# Substitutions in a minibinder against a PPOX class F420-dependent oxidoreductase

The starting design is a helical minibinder of 89 residues that sits against its target, a PPOX class F420-dependent oxidoreductase, mainly through its third and fourth helices. All structures and outcomes here come from computer prediction, with nothing measured in the laboratory.

Target sequence: MELSRDALAQFLNQKYINLETYKKSGQAVHTPVWFVQDNGVIYVRTDKNSGKVKRVRNNPHVRTMPCDLRGRPKGEWINGTIQIAKDYESQQANQLLNQKYGLRGKMLGIMYKLRKIEFVVLSIHFSADETSRR

Starting design: SEEDDERDDRILEEALRDLGAPEILRDRELYRRVRRFNRDWVRLYRRRAGRDGGSEEEVLDFVVSLAQELVEIYESGGREALLRFVDRP

Modelled complex:
């Protein structure tokens, strides 16, 4: 099927991705998260002071796949490189996240504001197949 | 409703165990406050969702999402951080 060449198609109509990040020891940590996809990039909004942000600053290589609310697989793992998104990119991602998650996203956002939690947006890029094959 | 509250409590309890924070359940004072916080936000969610947006699947997603945040706070700052977070108006 032609869809097997577009690994990002598996993220259509999905509520969660499981994000695999790594401790300094190399131990994998799995975190189900909300996400959006825009132009081949996956964006995740999270607490700036979270463990996942610390881990990705140390090691930006990640894997991700669609999952259910408990992290059970709904697709296949793909390799990516994650970074903290730039301010403009973050503003666009926040708009897309609010649209995708509707009332749930708005209410969690209000809760975070009331609790003075600072967000950061992470961007996940997928380019290994394109560069390595040629 | 009372049935909704009981269901929402069970979802919260399962989520806390699945996310690796059963300690919250064993601390009866802490859990009572966490449960009240969860019920308040979930009831608010149900009211604001109205008839068109309040499917039980969406409520489930909201409860689990809230539990994920509570566990993250507990892991980062312990009992005191979670109490401060859930006791705020």
């Amino acid at each position: 099927m032609e869809l097997s060449r577009d690994a990002l198609a598996q993220f259509l109509n999905q509520k969660y991705i499981n994000l695999e990040t790594y401790k300094k020891s190399g131990q994998a940590v799995h975190t189900p998260v909300w996400f959006v996809q825009d132009n081949g990039v996956i964006y995740v909004r999270t607490d700036k002071n979270s463990g996942k942000v610390k881990r990705v600053r140390n090691n930006p290589h990640v894997r991700t796949m669609p999952c259910d609310l408990r992290g059970r697989p709904k697709g296949e793992w793909i390799n990516g490189t994650i970074q903290i998104a730039k301010d403009y990119e973050s503003q666009q991602a926040n708009q897309l996240l609010n649209q995708k998650y509707g009332l749930r996203g708005k209410m969690l956002g209000i809760m975070y504001k009331l609790r003075k939690i600072e967000f950061v947006v992470l961007s996940i890029h997928f380019s290994a197949d394109e560069t390595s094959r040629r | 409703s009372e049935e909704d509250d009981e269901r929402d409590d069970r979802i919260l309890e399962e989520a806390l165990r699945d996310l690796g924070a059963p300690e919250i359940l064993r601390d009866r004072e802490l859990y009572r406050r966490v449960r009240r916080f969860n019920r308040d936000w979930v009831r608010l969610y149900r009211r604001r969702a109205g008839r068109d947006g309040g499917s039980e699947e969406e409520v489930l997603d909201f409860v689990v999402s809230l539990a994920q945040e509570l566990v993250e706070i507990y892991e980062s700052g312990g009992r005191e951080a979670l109490l401060r977070f859930v006791d705020r108006p």

Binder helix 3 lies along a target helix bearing L103, M107, I110 and M111. Helix 4 touches that helix too, and extends across the target's K15, W34, K52 and L69. Helix 1 pairs with target R70, while helix 5 and the tail meet the region around target R115.

Each mutant is compared with the parent sequence, meaning the best design up to that point.

1. Problem: What does E69D do in binder helix 4? Solution: Predicted affinity decreases. The glutamate rests against target Y112 and hydrogen-bonds to it, whereas the mutant cannot be placed reliably on the target. Aspartate has the same charge but is one carbon shorter, so it may lack the necessary reach.

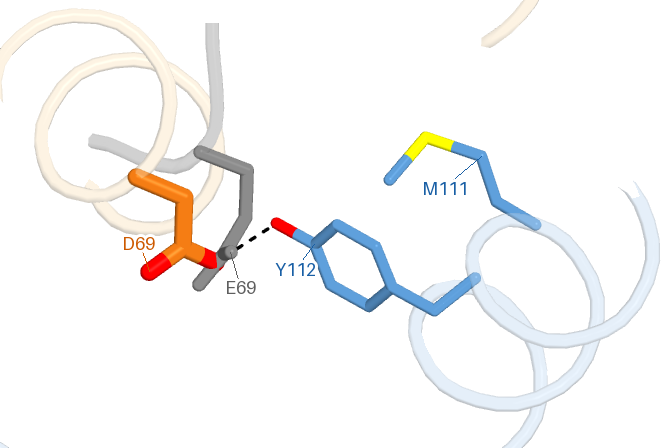
E69D near target M111 and Y112, with the old side chain in gray, the new one in orange and target residues in blue. Only one of the repeated predictions is pictured each time, with dashes for its possible hydrogen bonds; the description keeps to bonds found in a majority of the models.

2. Problem: How does F62L, also in helix 4, compare with the parent sequence? Solution: It is predicted to bind far worse. The phenylalanine lies against target R104 and M107, and with leucine the binding arrangement becomes uncertain. A smaller, branched side chain probably cannot replace the broad face of the ring.

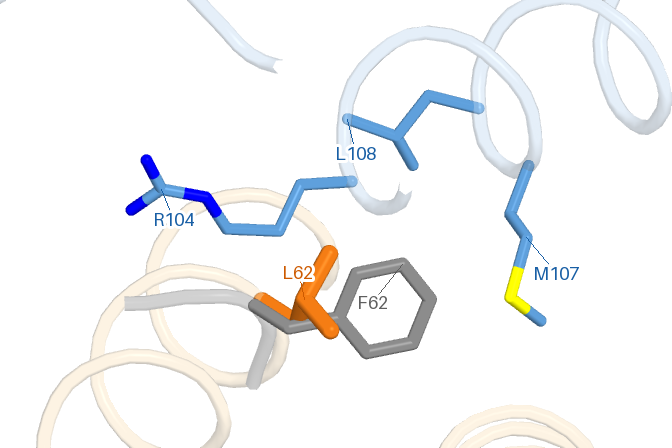
F62L overlaid on the earlier design's pose, with target R104, M107 and L108.

3. Problem: What follows from E72M, further along helix 4? Solution: The predicted effect is negative. The substitution removes a salt bridge to target K52, and no dependable model of the complex emerges. A neutral, hydrophobic side chain may suit the surroundings of this lysine less well than an acid does.

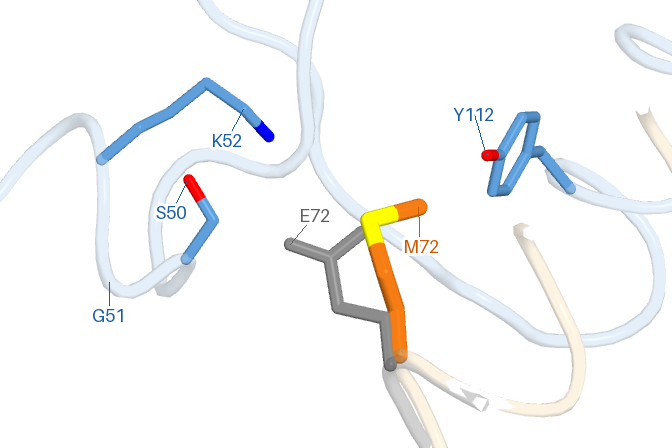
E72M superimposed on the earlier design's pose, beside target S50, G51, K52 and Y112.

4. Problem: How does F85Y fare in helix 5? Solution: Predicted affinity decreases sharply. The phenylalanine nestles among target M111, R115 and I117, and its backbone hydrogen-bonds to R115. The mutant's placement is unclear, but the added hydroxyl could crowd this site or be buried without a partner.

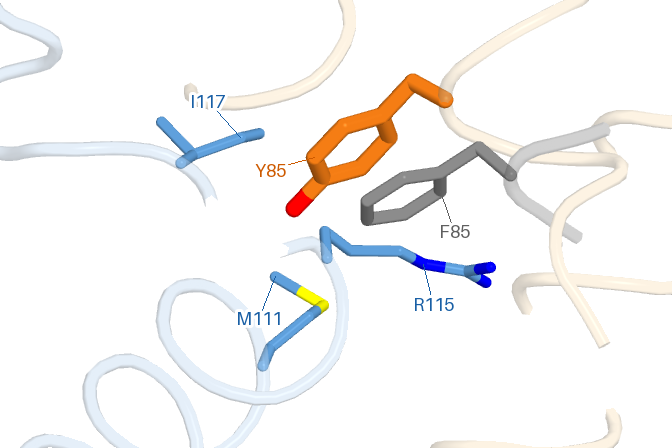
F85Y among target M111, R115 and I117.

5. Problem: What is the effect of R48Q in helix 3? Solution: Predicted affinity increases, and R48Q joins the parent sequence. Both side chains lean on target L103, so the contacts do not explain the gain. Removing a positive charge near a target helix rich in arginine and lysine is one possible benefit.

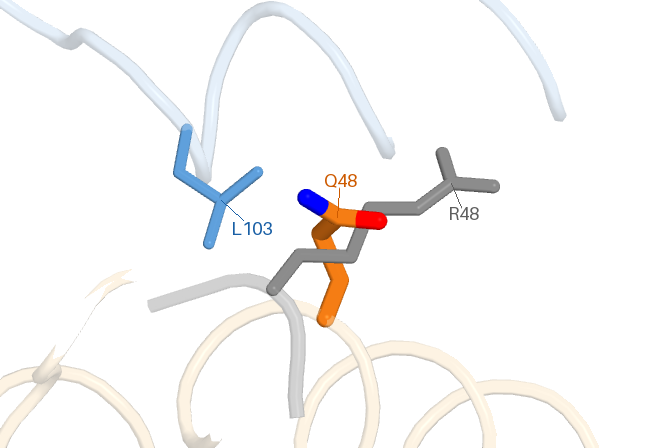
R48Q next to target L103.

6. Problem: Does L44M, in helix 3, alter predicted binding? Solution: The mutant is predicted to bind worse. Leucine sits against target M107, which the methionine only grazes. Although longer, methionine is more flexible and may hold this contact less steadily.

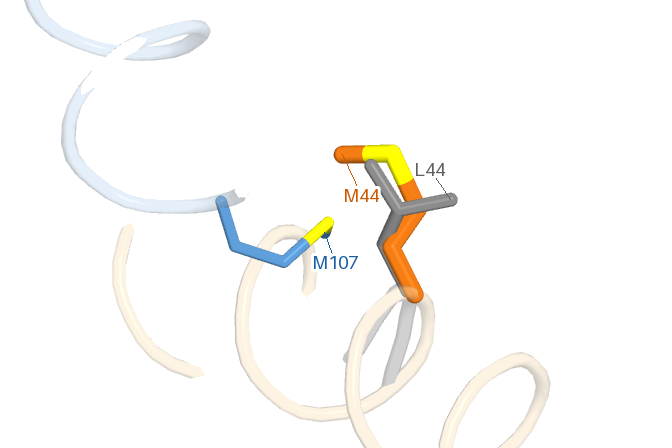
L44M beside target M107.

7. Problem: What happens with Q68R in helix 4? Solution: The predicted effect is positive, and Q68R is carried forward. Glutamine hydrogen-bonds to the backbone of target L69. Arginine keeps that bond, adds one to the backbone of target P32, and lies against target Y16 and P32. Its longer reach seems to outweigh two losses: binder F62 leaves target L108, and binder E72 loses a hydrogen bond to the backbone of target G51.

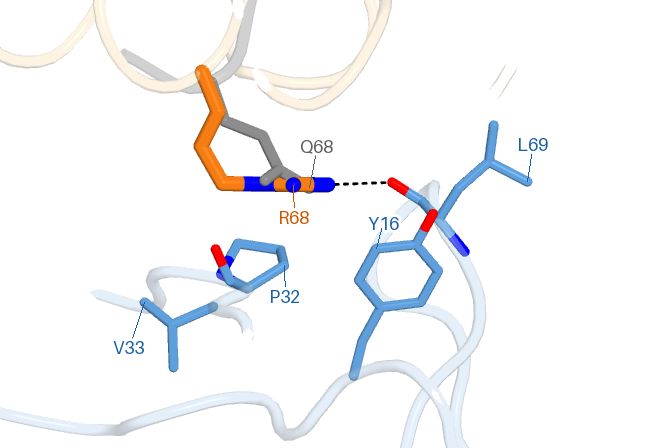
Q68R with target Y16, P32, V33 and L69.

8. Problem: How does E72D compare with the parent sequence? Solution: Predicted affinity is about the same, so E72 stays. Aspartate loses the salt bridge to target K52 and finds no lasting partner. Binder R68 also loses its hydrogen bond to target P32, while binder F62 replaces E69 against target L108. Taken with E72M, this suggests that acidic or polar character matters more here than the bridge itself.

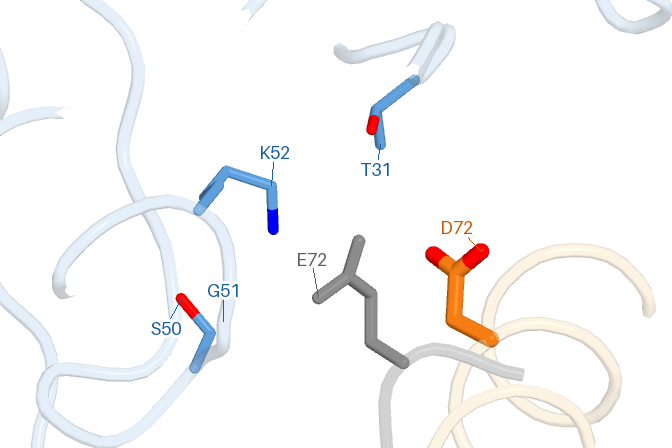
E72D near target T31, S50, G51 and K52.

9. Problem: What does W41L do in helix 3? Solution: The predicted effect is strongly negative. Tryptophan spans target M107, I110, M111 and L114, whereas leucine reaches only M111, probably leaving much of this hydrophobic patch uncovered. Binder R68 also slips off target Y16, and binder E69 off target L108.

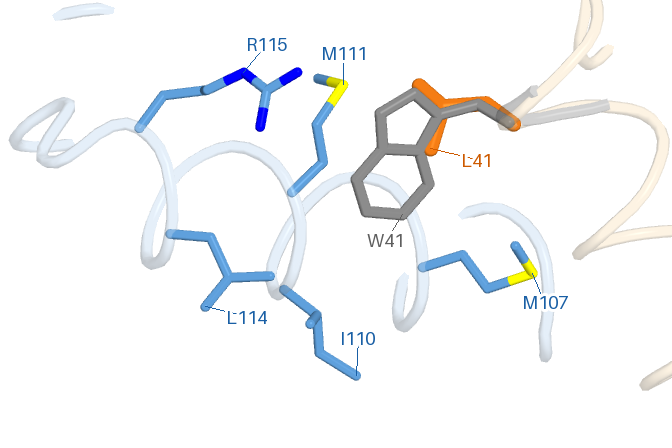
W41L facing target M107, I110, M111, L114 and R115.

10. Problem: What is the outcome of E58I in helix 4? Solution: Predicted affinity decreases. Glutamate only brushes target R104, and isoleucine actually makes closer contact with it. The acid may supply an electrostatic attraction to the arginine that extra nonpolar contact cannot replace.

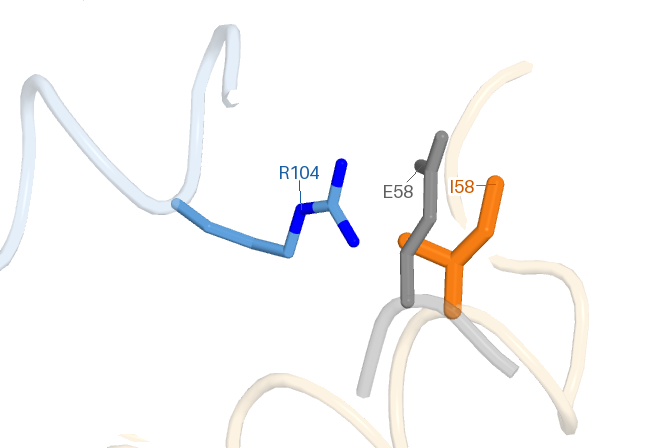
E58I alongside target R104.

11. Problem: How does R68M fare in helix 4? Solution: It is predicted to bind much worse. Arginine contacts target Y16 and P32 and hydrogen-bonds to the target backbone at P32 and L69, while the mutant has no trustworthy docked position. Methionine lacks the hydrogen-bond donors of both arginine and glutamine, which may account for the drop.

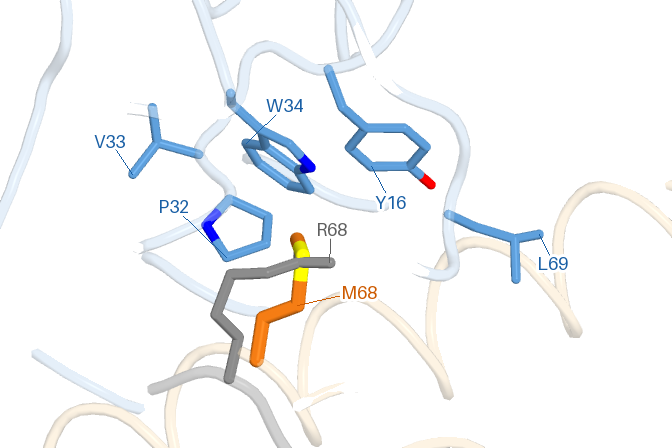
R68M with target Y16, P32, V33, W34 and L69.

12. Problem: What follows from F37Y in helix 3? Solution: The predicted effect is negative. Either ring touches target M111, so the local contact offers no explanation. Elsewhere, binder D18, R68 and E69 lose their packing against target R70, Y16 and L108, respectively, hinting that the hydroxyl shifts how the binder sits.

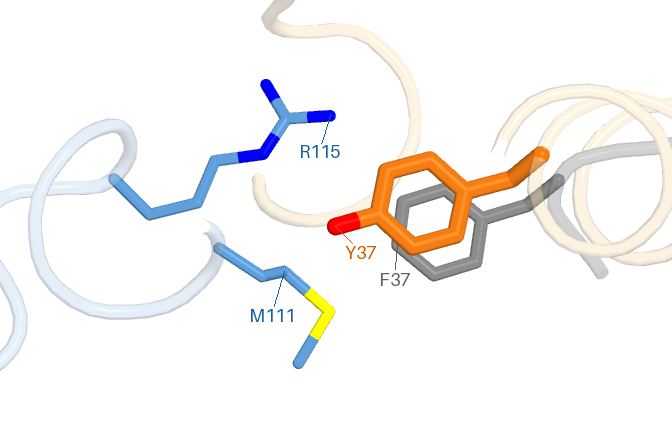
F37Y near target M111 and R115.

13. Problem: What is the effect of E57Y, early in helix 4? Solution: Predicted affinity decreases greatly. Glutamate forms a salt bridge with target K15, and with tyrosine the complex is no longer modelled with confidence. The lost negative charge, the bulky ring or both could be responsible.

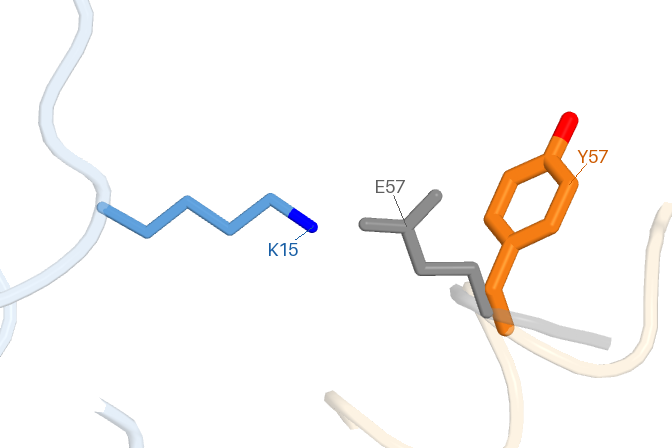
E57Y laid over the earlier design's pose, with target K15.

14. Problem: What happens with E57D at the same position? Solution: Predicted binding is essentially unchanged, and the parent sequence keeps E57. Aspartate gives up the bridge to target K15 and makes no consistent contact. Binder E72 gains hydrogen bonds to the target backbone at G51 and K52, while binder R68 and E69 part from target Y16 and L108, respectively. The bridge appears dispensable when a small acid remains.

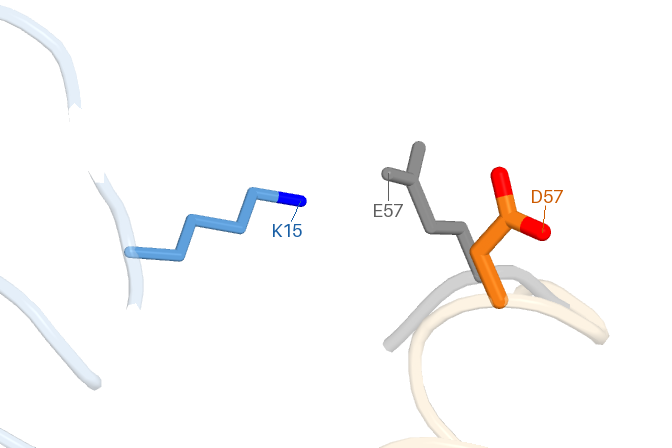
E57D beside target K15.

15. Problem: Does Y45F, in helix 3, alter predicted binding? Solution: The predicted effect is neutral, so Y45 is retained. Both rings cover target L103, R104 and M107, suggesting that the hydroxyl adds little. Nearby, binder F62 takes over from E69 in touching target L108.

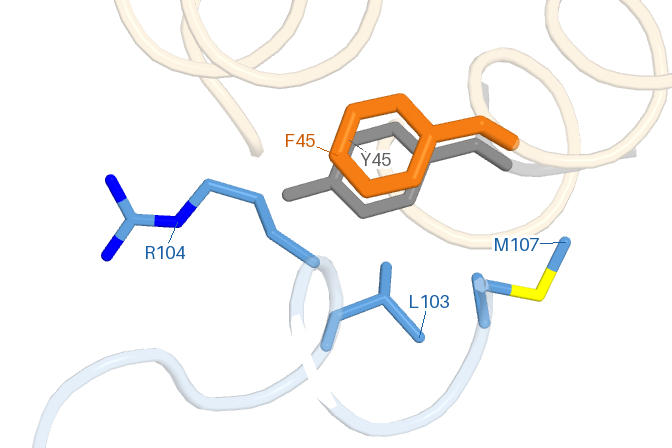
Y45F against target L103, R104 and M107.

16. Problem: What does E69K do in helix 4? Solution: Predicted affinity increases greatly, and E69K enters the parent sequence. Glutamate touches target L108 and Y112 and hydrogen-bonds to the latter. Of these, lysine keeps only the packing against Y112, but it forms a salt bridge with target D47. Offering this acid an opposite charge probably drives the gain. Binder D61 and F62 also settle against target W34 and L108, respectively, although binder R68 leaves target Y16.

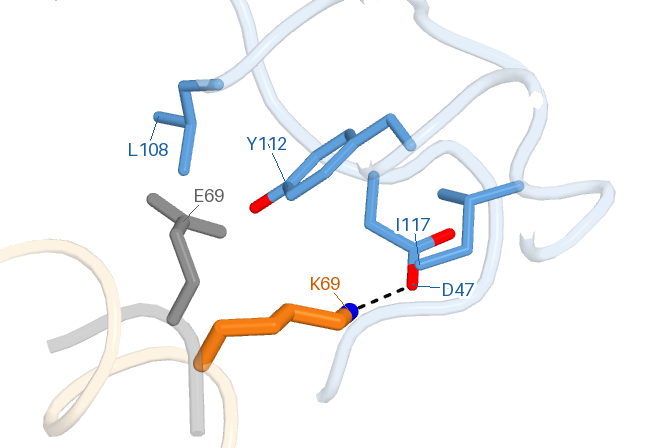
E69K with target D47, L108, Y112 and I117.

17. Problem: How does W41E fare in helix 3? Solution: The mutant is predicted to bind far worse. Tryptophan covers target M107, I110, M111 and L114, and the glutamate version finds no convincing fit. Like leucine, glutamate is probably too small for this patch, and it also brings a charge to a nonpolar surface.

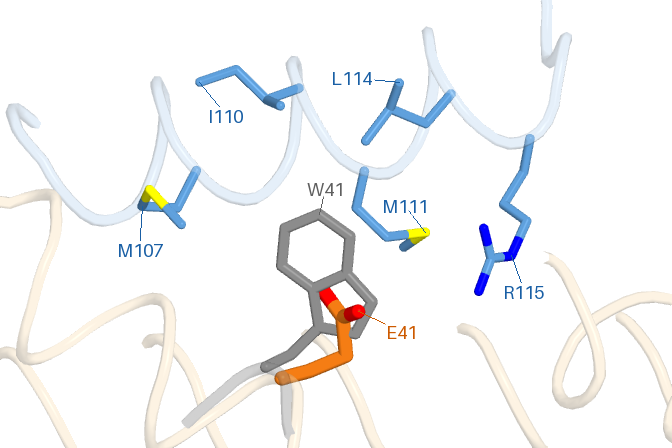
W41E overlaid on the earlier design's pose, with target M107, I110, M111, L114 and R115.

18. Problem: What is the outcome of D40A in helix 3? Solution: Predicted affinity holds roughly level, and the substitution is not adopted. Neither aspartate nor alanine makes a persistent contact with the target, consistent with a position outside the interface.

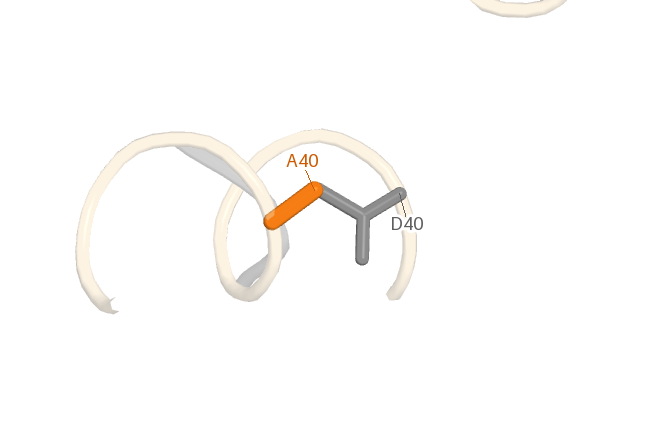
D40A, with no target residue near enough to be drawn.

The best design overall is R48Q+Q68R+E69K. It is predicted to bind far better than the starting design, and its interface is modelled with confidence.

Final design: SEEDDERDDRILEEALRDLGAPEILRDRELYRRVRRFNRDWVRLYRRQAGRDGGSEEEVLDFVVSLARKLVEIYESGGREALLRFVDRP

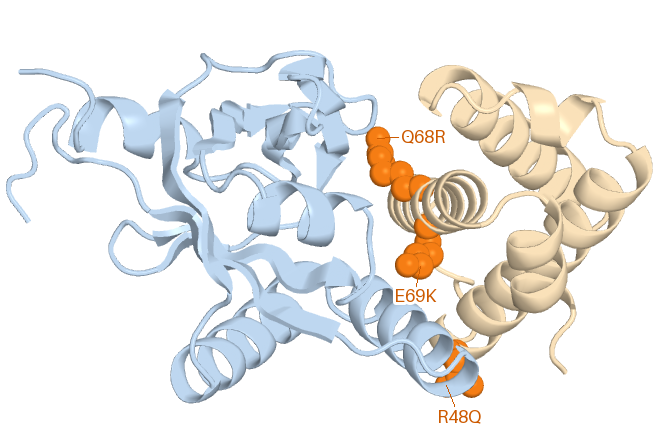
The whole final complex, with the target in pale blue, the binder in pale orange and side chains that differ from the start as orange spheres.

Against this target, the predictions favor aromatic side chains along the helix running from target L103 to R115. On the binder, that means tryptophan at 41, phenylalanine at 37, 62 and 85, and either tyrosine or phenylalanine at 45. Beside these rings, leucine is preferred to methionine at 44, and glutamine to arginine at 48.

On binder helix 4, the predictions favor polar groups matched to their neighbors: lysine at 69 for target D47, and arginine at 68 to hydrogen-bond to the target backbone. Acids suit binder positions 57, 58 and 72, near target K15, R104 and K52, respectively, and either acid serves at 57 and 72. The changes to avoid in the binder are shrinking the side chains at 41 or 62, adding a hydroxyl at 37 or 85, placing an acid at 41 or 69, and exchanging the charged residues at 57, 58, 68 or 72 for hydrophobic or aromatic ones.